Designing a minibinder against an acidic, tryptophan-bearing site on a glyoxalase-family protein

The target is a glyoxalase/bleomycin resistance protein/dioxygenase from Nitritalea halalkaliphila, and the binder is a 92-residue helical minibinder. The site poses a mixed chemical problem. Its acidic residues, Glu42, Asp66, Glu67, Glu84 and Asp85, invite positive charge, but they sit among Pro45, Val68, Thr86 and Trp87, which offer greasy or aromatic surface and a hydroxyl group. A binder has to satisfy the charges without leaving the rest uncovered. Both the structures and the verdicts on binding below are computed, and nothing here has been measured.

Target sequence: MKIFIPLLFALLITSLTQAQTQMNTTTPRAAAQIDHIAILVENLPESLSFYQKVFGFPRLEDPFRDEVHAWLGIGHGLSLHLIEDTWTSPTIDKNNHLCFAVSDLQGFIDNLNRLEIGYEDWPGAKKSVTTRPDGIQQIYLQDPNGYWIEVNDSLRP

Starting binder sequence: NQINLSMADLEQYQQILQAMEREAEAAEQARQSGQGGSPAEQAQELKQMALATKIMIRRIKASPLADTPEGQELIERLEVFLEELKAQLRAL

The starting binder meets this site mainly with helix 2, helped by helix 3. Each mutant is compared with the best design so far, which at first is this starting binder.

1. The first mutant carries p.Lys47His. Lys47, on helix 2 of the binder, lies against the target's Asp85 and forms a salt bridge with it. In silico, the p.Lys47His variant's affinity declines relative to the best design so far, which therefore stays unchanged. His47 is not placed with confidence. Histidine is mostly neutral at physiological pH, so a weaker charge pairing with Asp85, with nothing clear to replace it, may be the cost.

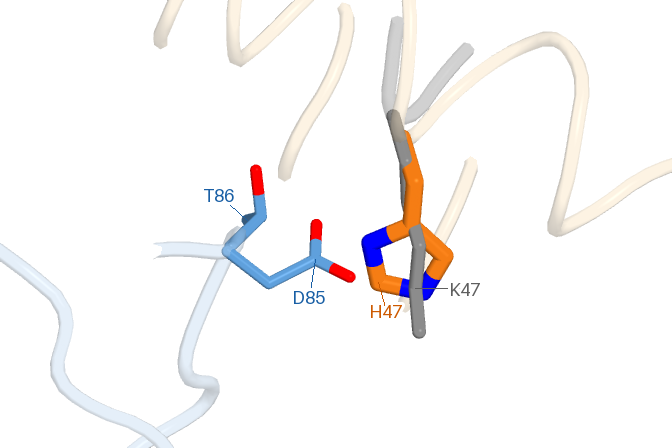
Close-up of p.Lys47His near target residues Asp85 and Thr86, with the old side chain gray, the new one orange and the target blue. In every panel, a dashed line is a polar contact in that particular model; a bond that most other predictions lack is treated as absent in the text.

2. It is p.Lys47Asn that is evaluated next, at the same position and against the same Asp85 salt bridge. The resulting binder is predicted to be about as tight a binder of the target as the best design so far, and the change is not carried forward. Asn47 gives up the salt bridge but hydrogen-bonds to the target's Thr86. That new bond may roughly offset the lost charge pairing.

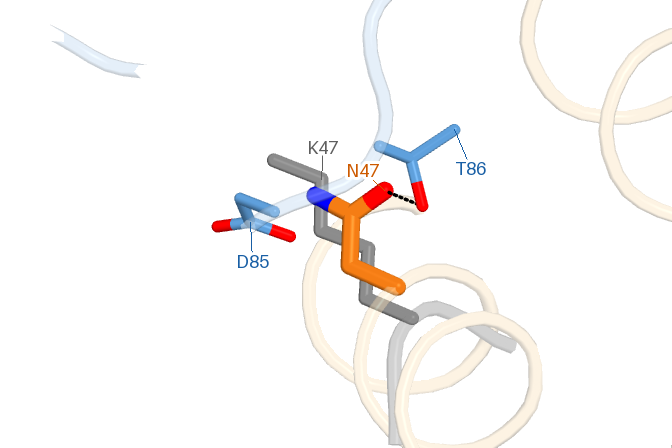
Close-up of p.Lys47Asn near target residues Asp85 and Thr86.

3. The next mutant carries p.Arg58Ile, further along helix 2. Arg58 does three jobs: it lies against Pro45, hydrogen-bonds to the backbone of Glu67 and forms a salt bridge with Glu84. Carrying p.Arg58Ile, the modelled complex appears far less stable than the best design so far, and Arg58 is kept. The model gives no reliable position for Ile58. Isoleucine has neither charge nor hydrogen-bonding groups in its side chain, so it cannot replace the polar contacts.

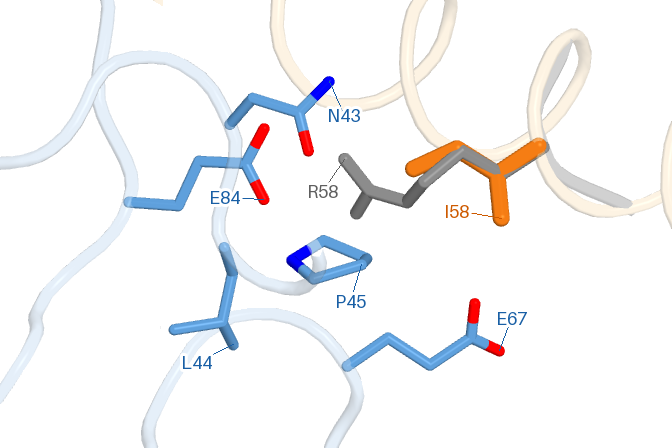
Close-up of p.Arg58Ile, laid onto the earlier design's pose, with target residues Asn43, Leu44, Pro45, Glu67 and Glu84.

4. Here p.Lys54Ser is examined. Lys54, in the middle of the helix 2 surface, forms salt bridges with Glu42 and Glu84, hydrogen-bonds to the backbone of Glu42 and Asp85, and lies along Glu84. Binding to the target is predicted to be greatly diminished by the change, so Lys54 remains. Ser54 has no dependable placement. Serine is short and uncharged, which probably leaves the two glutamates without a partner here.

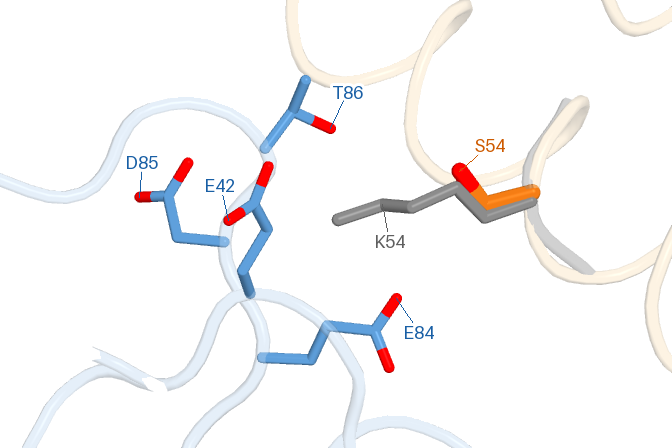
Close-up of p.Lys54Ser near target residues Glu42, Glu84, Asp85 and Thr86.

5. The change is now p.Lys54Arg, which keeps the positive charge at the position just described. The predicted verdict is strongly destabilizing for binding, and the best design so far is still the starting binder. Arg54 cannot be placed confidently either. Since the charge is preserved, the likelier problem is arginine's bulkier head group, though the contacts do not show this directly.

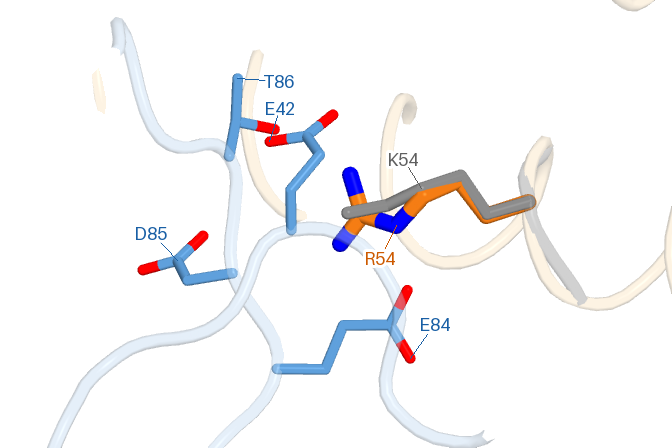
Close-up of p.Lys54Arg, laid onto the earlier design's pose, with target residues Glu42, Glu84, Asp85 and Thr86.

6. This mutant combines p.Ile55Lys + p.Arg58Trp. Ile55 lies against the target's Glu67, while Arg58 holds Pro45, Glu84 and the Glu67 backbone. In silico, the double variant's affinity falls far below that of the best design so far, and neither change is kept. Both new side chains lack a confident position. Tryptophan cannot supply arginine's charge, which may contribute, but the pair was tested together and the blame cannot be divided.

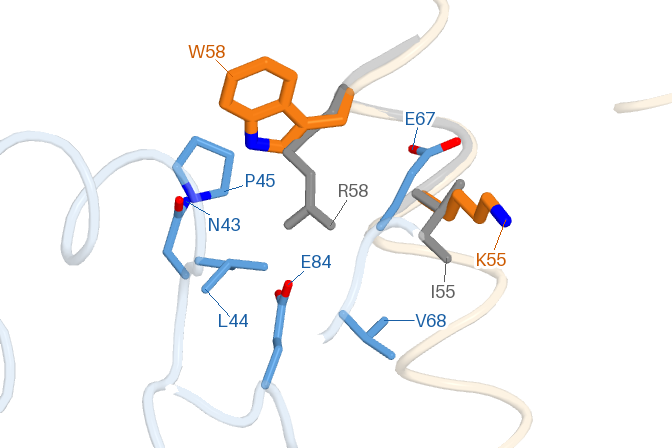
Close-up of p.Ile55Lys + p.Arg58Trp, laid onto the earlier design's pose, with target residues Asn43, Leu44, Pro45, Glu67, Val68 and Glu84.

7. It is p.Arg58Lys that is evaluated here, a swap of one positive side chain for another against Pro45, Glu67 and Glu84. The resulting binder is predicted to be a much looser binder of the target than the best design so far, which keeps Arg58. Lys58 has no trustworthy pose. Charge alone therefore seems insufficient; arginine's larger head group, with more hydrogen-bonding capacity, may be what the position needs.

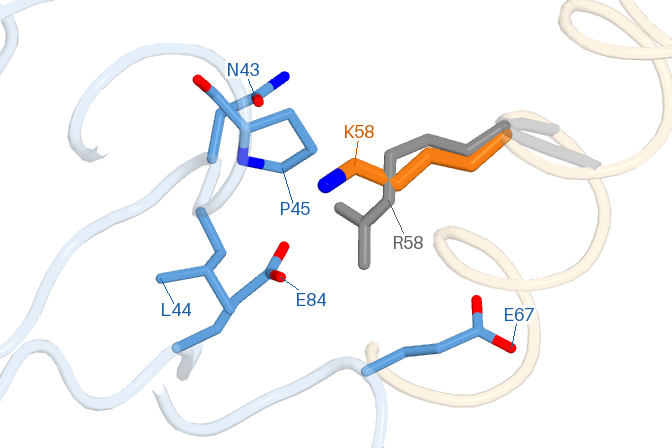
Close-up of p.Arg58Lys, laid onto the earlier design's pose, with target residues Asn43, Leu44, Pro45, Glu67 and Glu84.

8. Attention moves to helix 3 with p.Leu89His. Leu89 rests against the target's Thr86. Carrying p.Leu89His, the complex is predicted to be more stable than the best design so far, and the change is carried forward. His89 now lies against Trp87, as does Lys47, and Ala50 touches both Thr86 and Trp87. In exchange, Lys47 no longer lies against Asp85 though its salt bridge remains, Lys54 loses its packing on Glu84, and Lys86 loses its salt bridge with Glu42. An aromatic ring that is also polar probably suits the tryptophan surface.

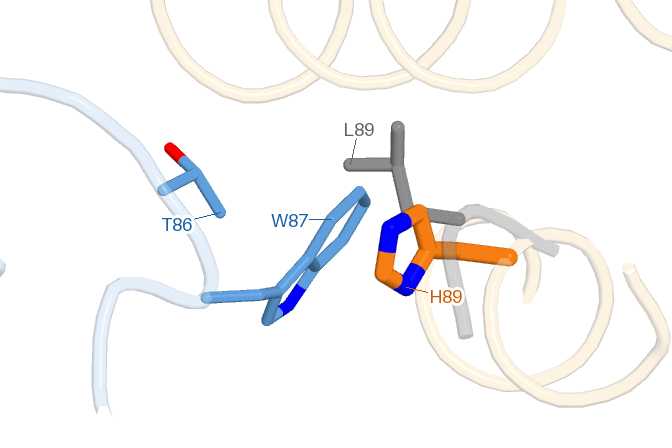
Close-up of p.Leu89His near target residues Thr86 and Trp87.

9. The next mutant, built on the His89 design, carries p.Leu46Thr + p.Leu85Thr. Leu85 on helix 3 lies against Trp87, and Leu46 on helix 2 makes only slight contact with it. Binding to the target is predicted to be diminished by the pair, and both leucines stay. Afterwards each threonine makes only marginal contact with Trp87. Threonine is smaller and more polar than leucine, so lost greasy cover is a plausible cause, but the two changes cannot be separated.

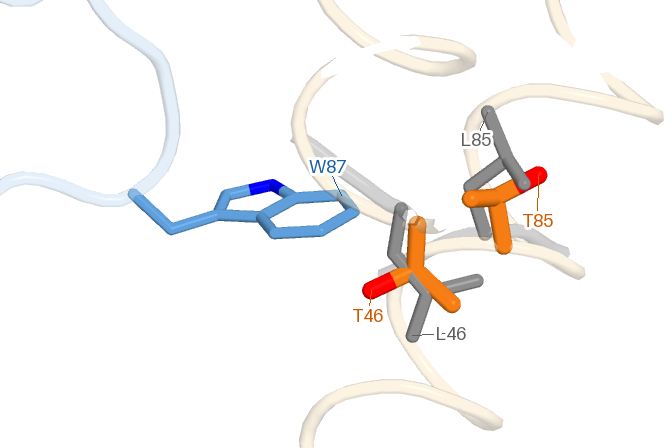
Close-up of p.Leu46Thr + p.Leu85Thr near target residue Trp87.

10. The change p.Lys54Arg returns, now in the His89 background. Here Lys54 pairs with Glu42 and Glu84, hydrogen-bonds to the backbone of Glu42 and Asp85, and also hydrogen-bonds to and lies against Thr86. The predicted verdict is again strongly destabilizing for binding, and Lys54 is retained. Arg54 once more lacks a confident pose. As before, size or shape is a likelier culprit than charge.

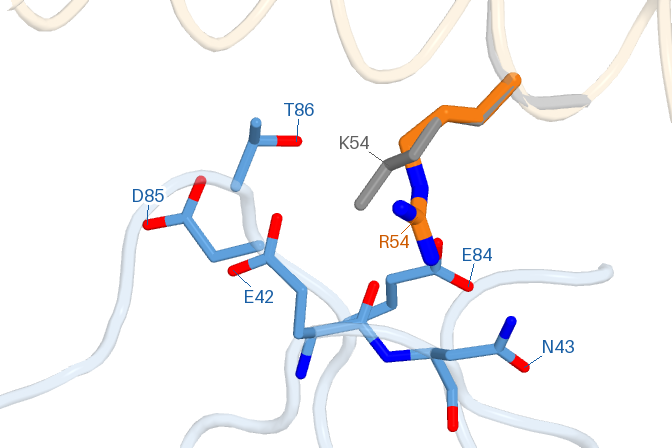
Close-up of p.Lys54Arg in the His89 design, laid onto the earlier design's pose, with target residues Glu42, Asn43, Glu84, Asp85 and Thr86.

11. This mutant joins p.Leu51Asn + p.His89Leu, the second of which undoes the change at position 89. Leu51 lies against Val68 and Glu84, and His89 against Trp87. In silico, the double variant's affinity declines relative to the best design so far, which keeps Leu51 and His89. Neither new residue is positioned confidently. Losing the histidine would be expected to cost something, given the earlier gain, and polar asparagine is a poor match for Val68, but their shares are unknown.

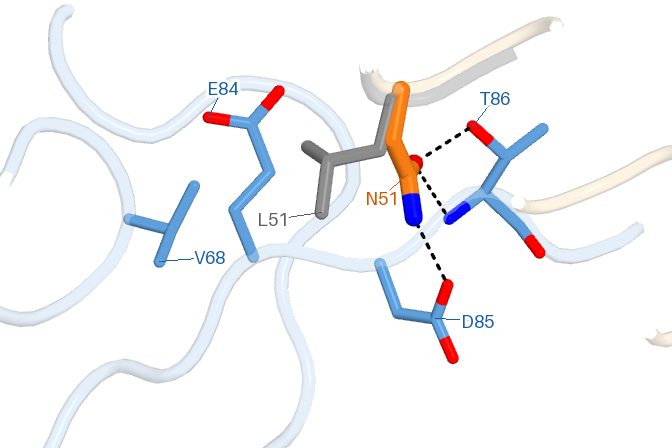
Close-up of p.Leu51Asn near target residues Val68, Glu84, Asp85 and Thr86.

12. It is p.Arg58Ala that is evaluated next. In the His89 design, Arg58 lies against Pro45 and forms a salt bridge with Glu84. The result is predicted to be a far looser binder of the target than the best design so far, and Arg58 stays. Ala58 has no reliable pose. Its small, neutral side chain cannot replace the charge pairing and offers little surface to Pro45.

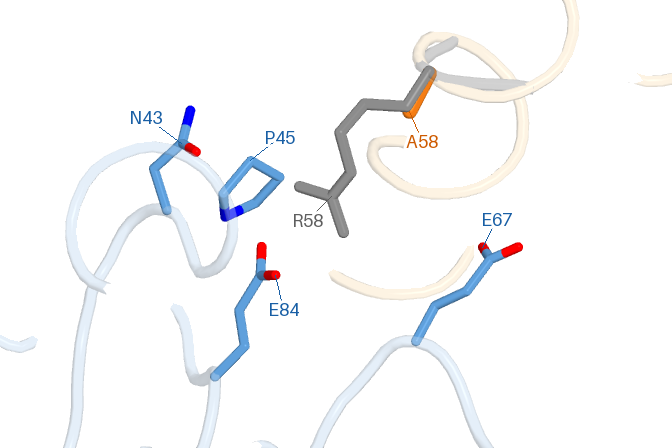
Close-up of p.Arg58Ala, laid onto the earlier design's pose, with target residues Asn43, Pro45, Glu67 and Glu84.

13. The change p.Lys47His is tried again, now beside His89. Lys47 here forms a salt bridge with Asp85 and lies against Trp87. Carrying p.Lys47His, the modelled complex appears less stable than the best design so far, so Lys47 is kept. His47 hydrogen-bonds to Asp85 and lies against both Asp85 and Trp87. Lys54 regains contact with Glu84, while Leu85 loses Trp87. These contacts look respectable and do not explain the decline.

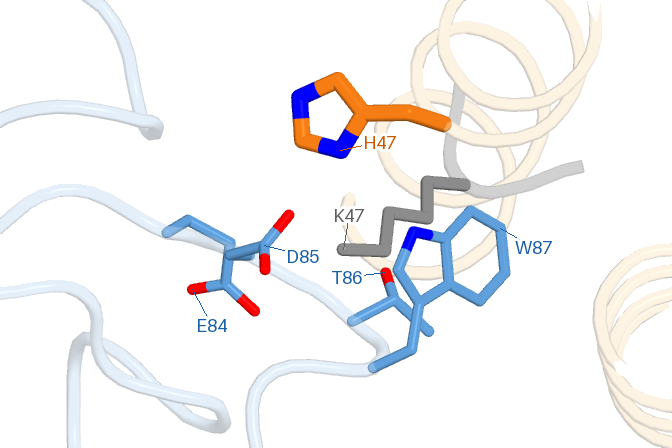
Close-up of p.Lys47His in the His89 design, with target residues Glu84, Asp85, Thr86 and Trp87.

14. Here p.Lys47Asn is examined in the same background, replacing the same salt bridge to Asp85 and contact with Trp87. Binding to the target is predicted to be greatly enhanced by it, and Asn47 joins His89 in the best design so far. Asn47 hydrogen-bonds to Thr86, including its backbone, and lies against Asp85 and Trp87. The backbone of Ala43 gains a hydrogen bond to Trp87, while Lys54 loses its bond to the Asp85 backbone and Leu85 its contact with Trp87. A compact, neutral side chain that hydrogen-bonds well probably fits beside Thr86 better than a long charged one.

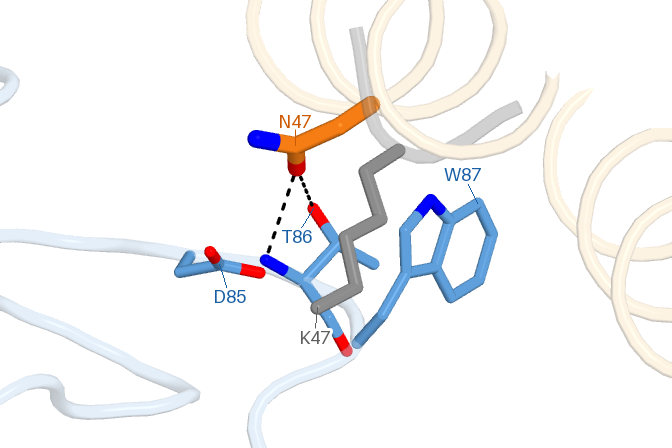
Close-up of p.Lys47Asn in the His89 design, with target residues Asp85, Thr86 and Trp87.

15. The next mutant carries p.Ser38Pro + p.Ile55Val. Ser38 sits in the loop before helix 2 with no lasting contact to the target, and Ile55 lies against Glu67. The predicted verdict is stabilizing for binding, and both changes are carried forward. Pro38 still makes no steady contact, and Val55 still lies against Glu67. The contacts do not explain the gain. Proline may stiffen the loop, but neither change can be credited alone.

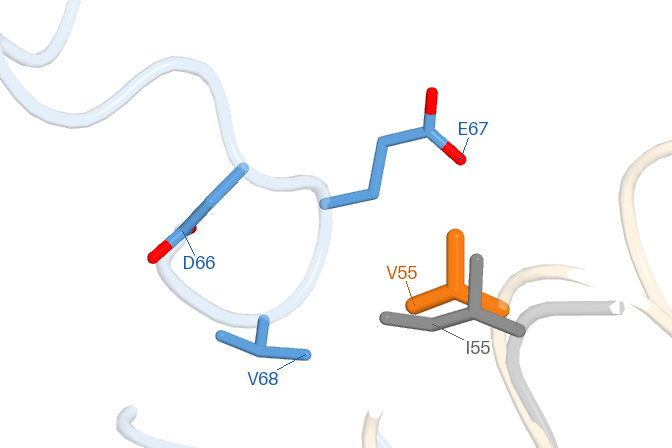
Close-up of p.Ile55Val near target residues Asp66, Glu67 and Val68.

16. The change p.Lys54Gln is made in this newest design. Lys54 now forms a salt bridge with Glu84, hydrogen-bonds to the Glu42 backbone, and both hydrogen-bonds to and lies against Thr86. In silico, the variant's affinity is far below that of the best design so far, and Lys54 stays. Gln54 keeps only the hydrogen bond to Thr86, and Asn47 loses its packing on Asp85. Glutamine is neutral, so it cannot form the salt bridge with Glu84, a likely part of the loss.

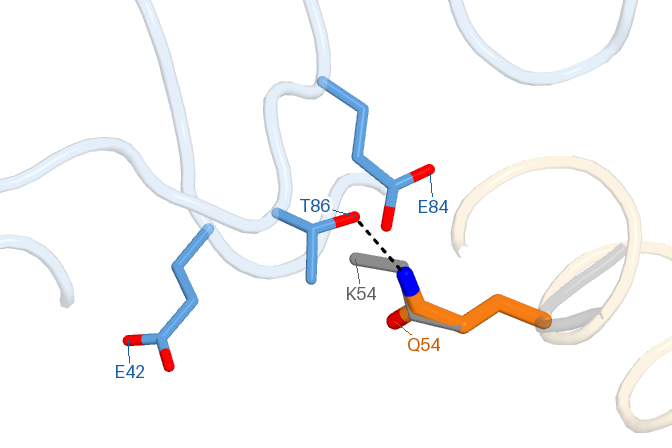
Close-up of p.Lys54Gln, with the old binder laid onto the new pose and target residues Glu42, Glu84 and Thr86.

The overall best is the design from the fifteenth mutant, which carries p.Ser38Pro + p.Lys47Asn + p.Ile55Val + p.Leu89His. It is predicted to bind far better than the starting binder, through an interface modelled with confidence.

Final binder sequence: NQINLSMADLEQYQQILQAMEREAEAAEQARQSGQGGPPAEQAQELNQMALATKVMIRRIKASPLADTPEGQELIERLEVFLEELKAQHRAL

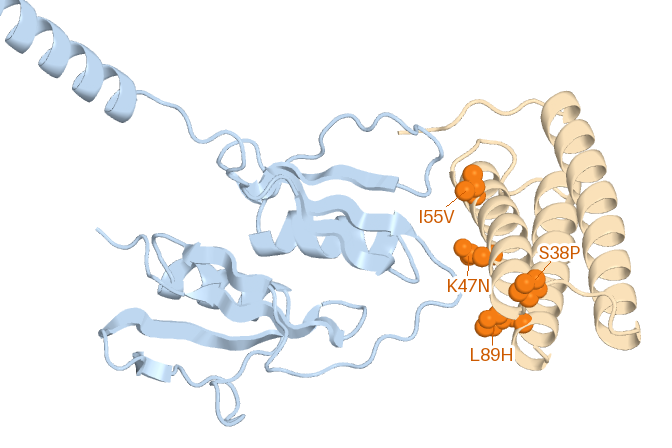
The whole final complex, with the target pale blue, the binder pale orange and the side chains that differ from the start shown as orange spheres.

What this target wants from a binder

The predictions favor two fixed positive anchors on helix 2. Position 54 calls for lysine: arginine, serine and glutamine are all predicted to be much worse, so neither charge alone nor hydrogen bonding alone is enough. Position 58 calls for arginine, which reaches Pro45, Glu67 and Glu84. Lysine, alanine and isoleucine each fare far worse there, as does tryptophan, though that one was tested with a second change.

Around Thr86 and Trp87 the preference shifts away from charge. Position 47 favors asparagine once His89 is present; in the starting binder the same change is roughly neutral, so context matters. Histidine at 47 is predicted to be worse in both settings. Position 89 favors histidine over leucine, probably for its polar aromatic ring against Trp87.

Other lessons are softer. Leucines at 46, 51 and 85 look worth keeping for their greasy surface, but each was changed only alongside another residue. Valine at 55 sits well beside Glu67, yet its gain is shared with Pro38. Arg59, which pairs with Glu67 in the final model, was never varied.

What to avoid, on these predictions, is treating the site as simply acidic. Swapping one positive residue for another at 54 or 58 is costly, and so is removing the charge; beside Thr86, a neutral hydrogen-bonding side chain can serve better than a charged one.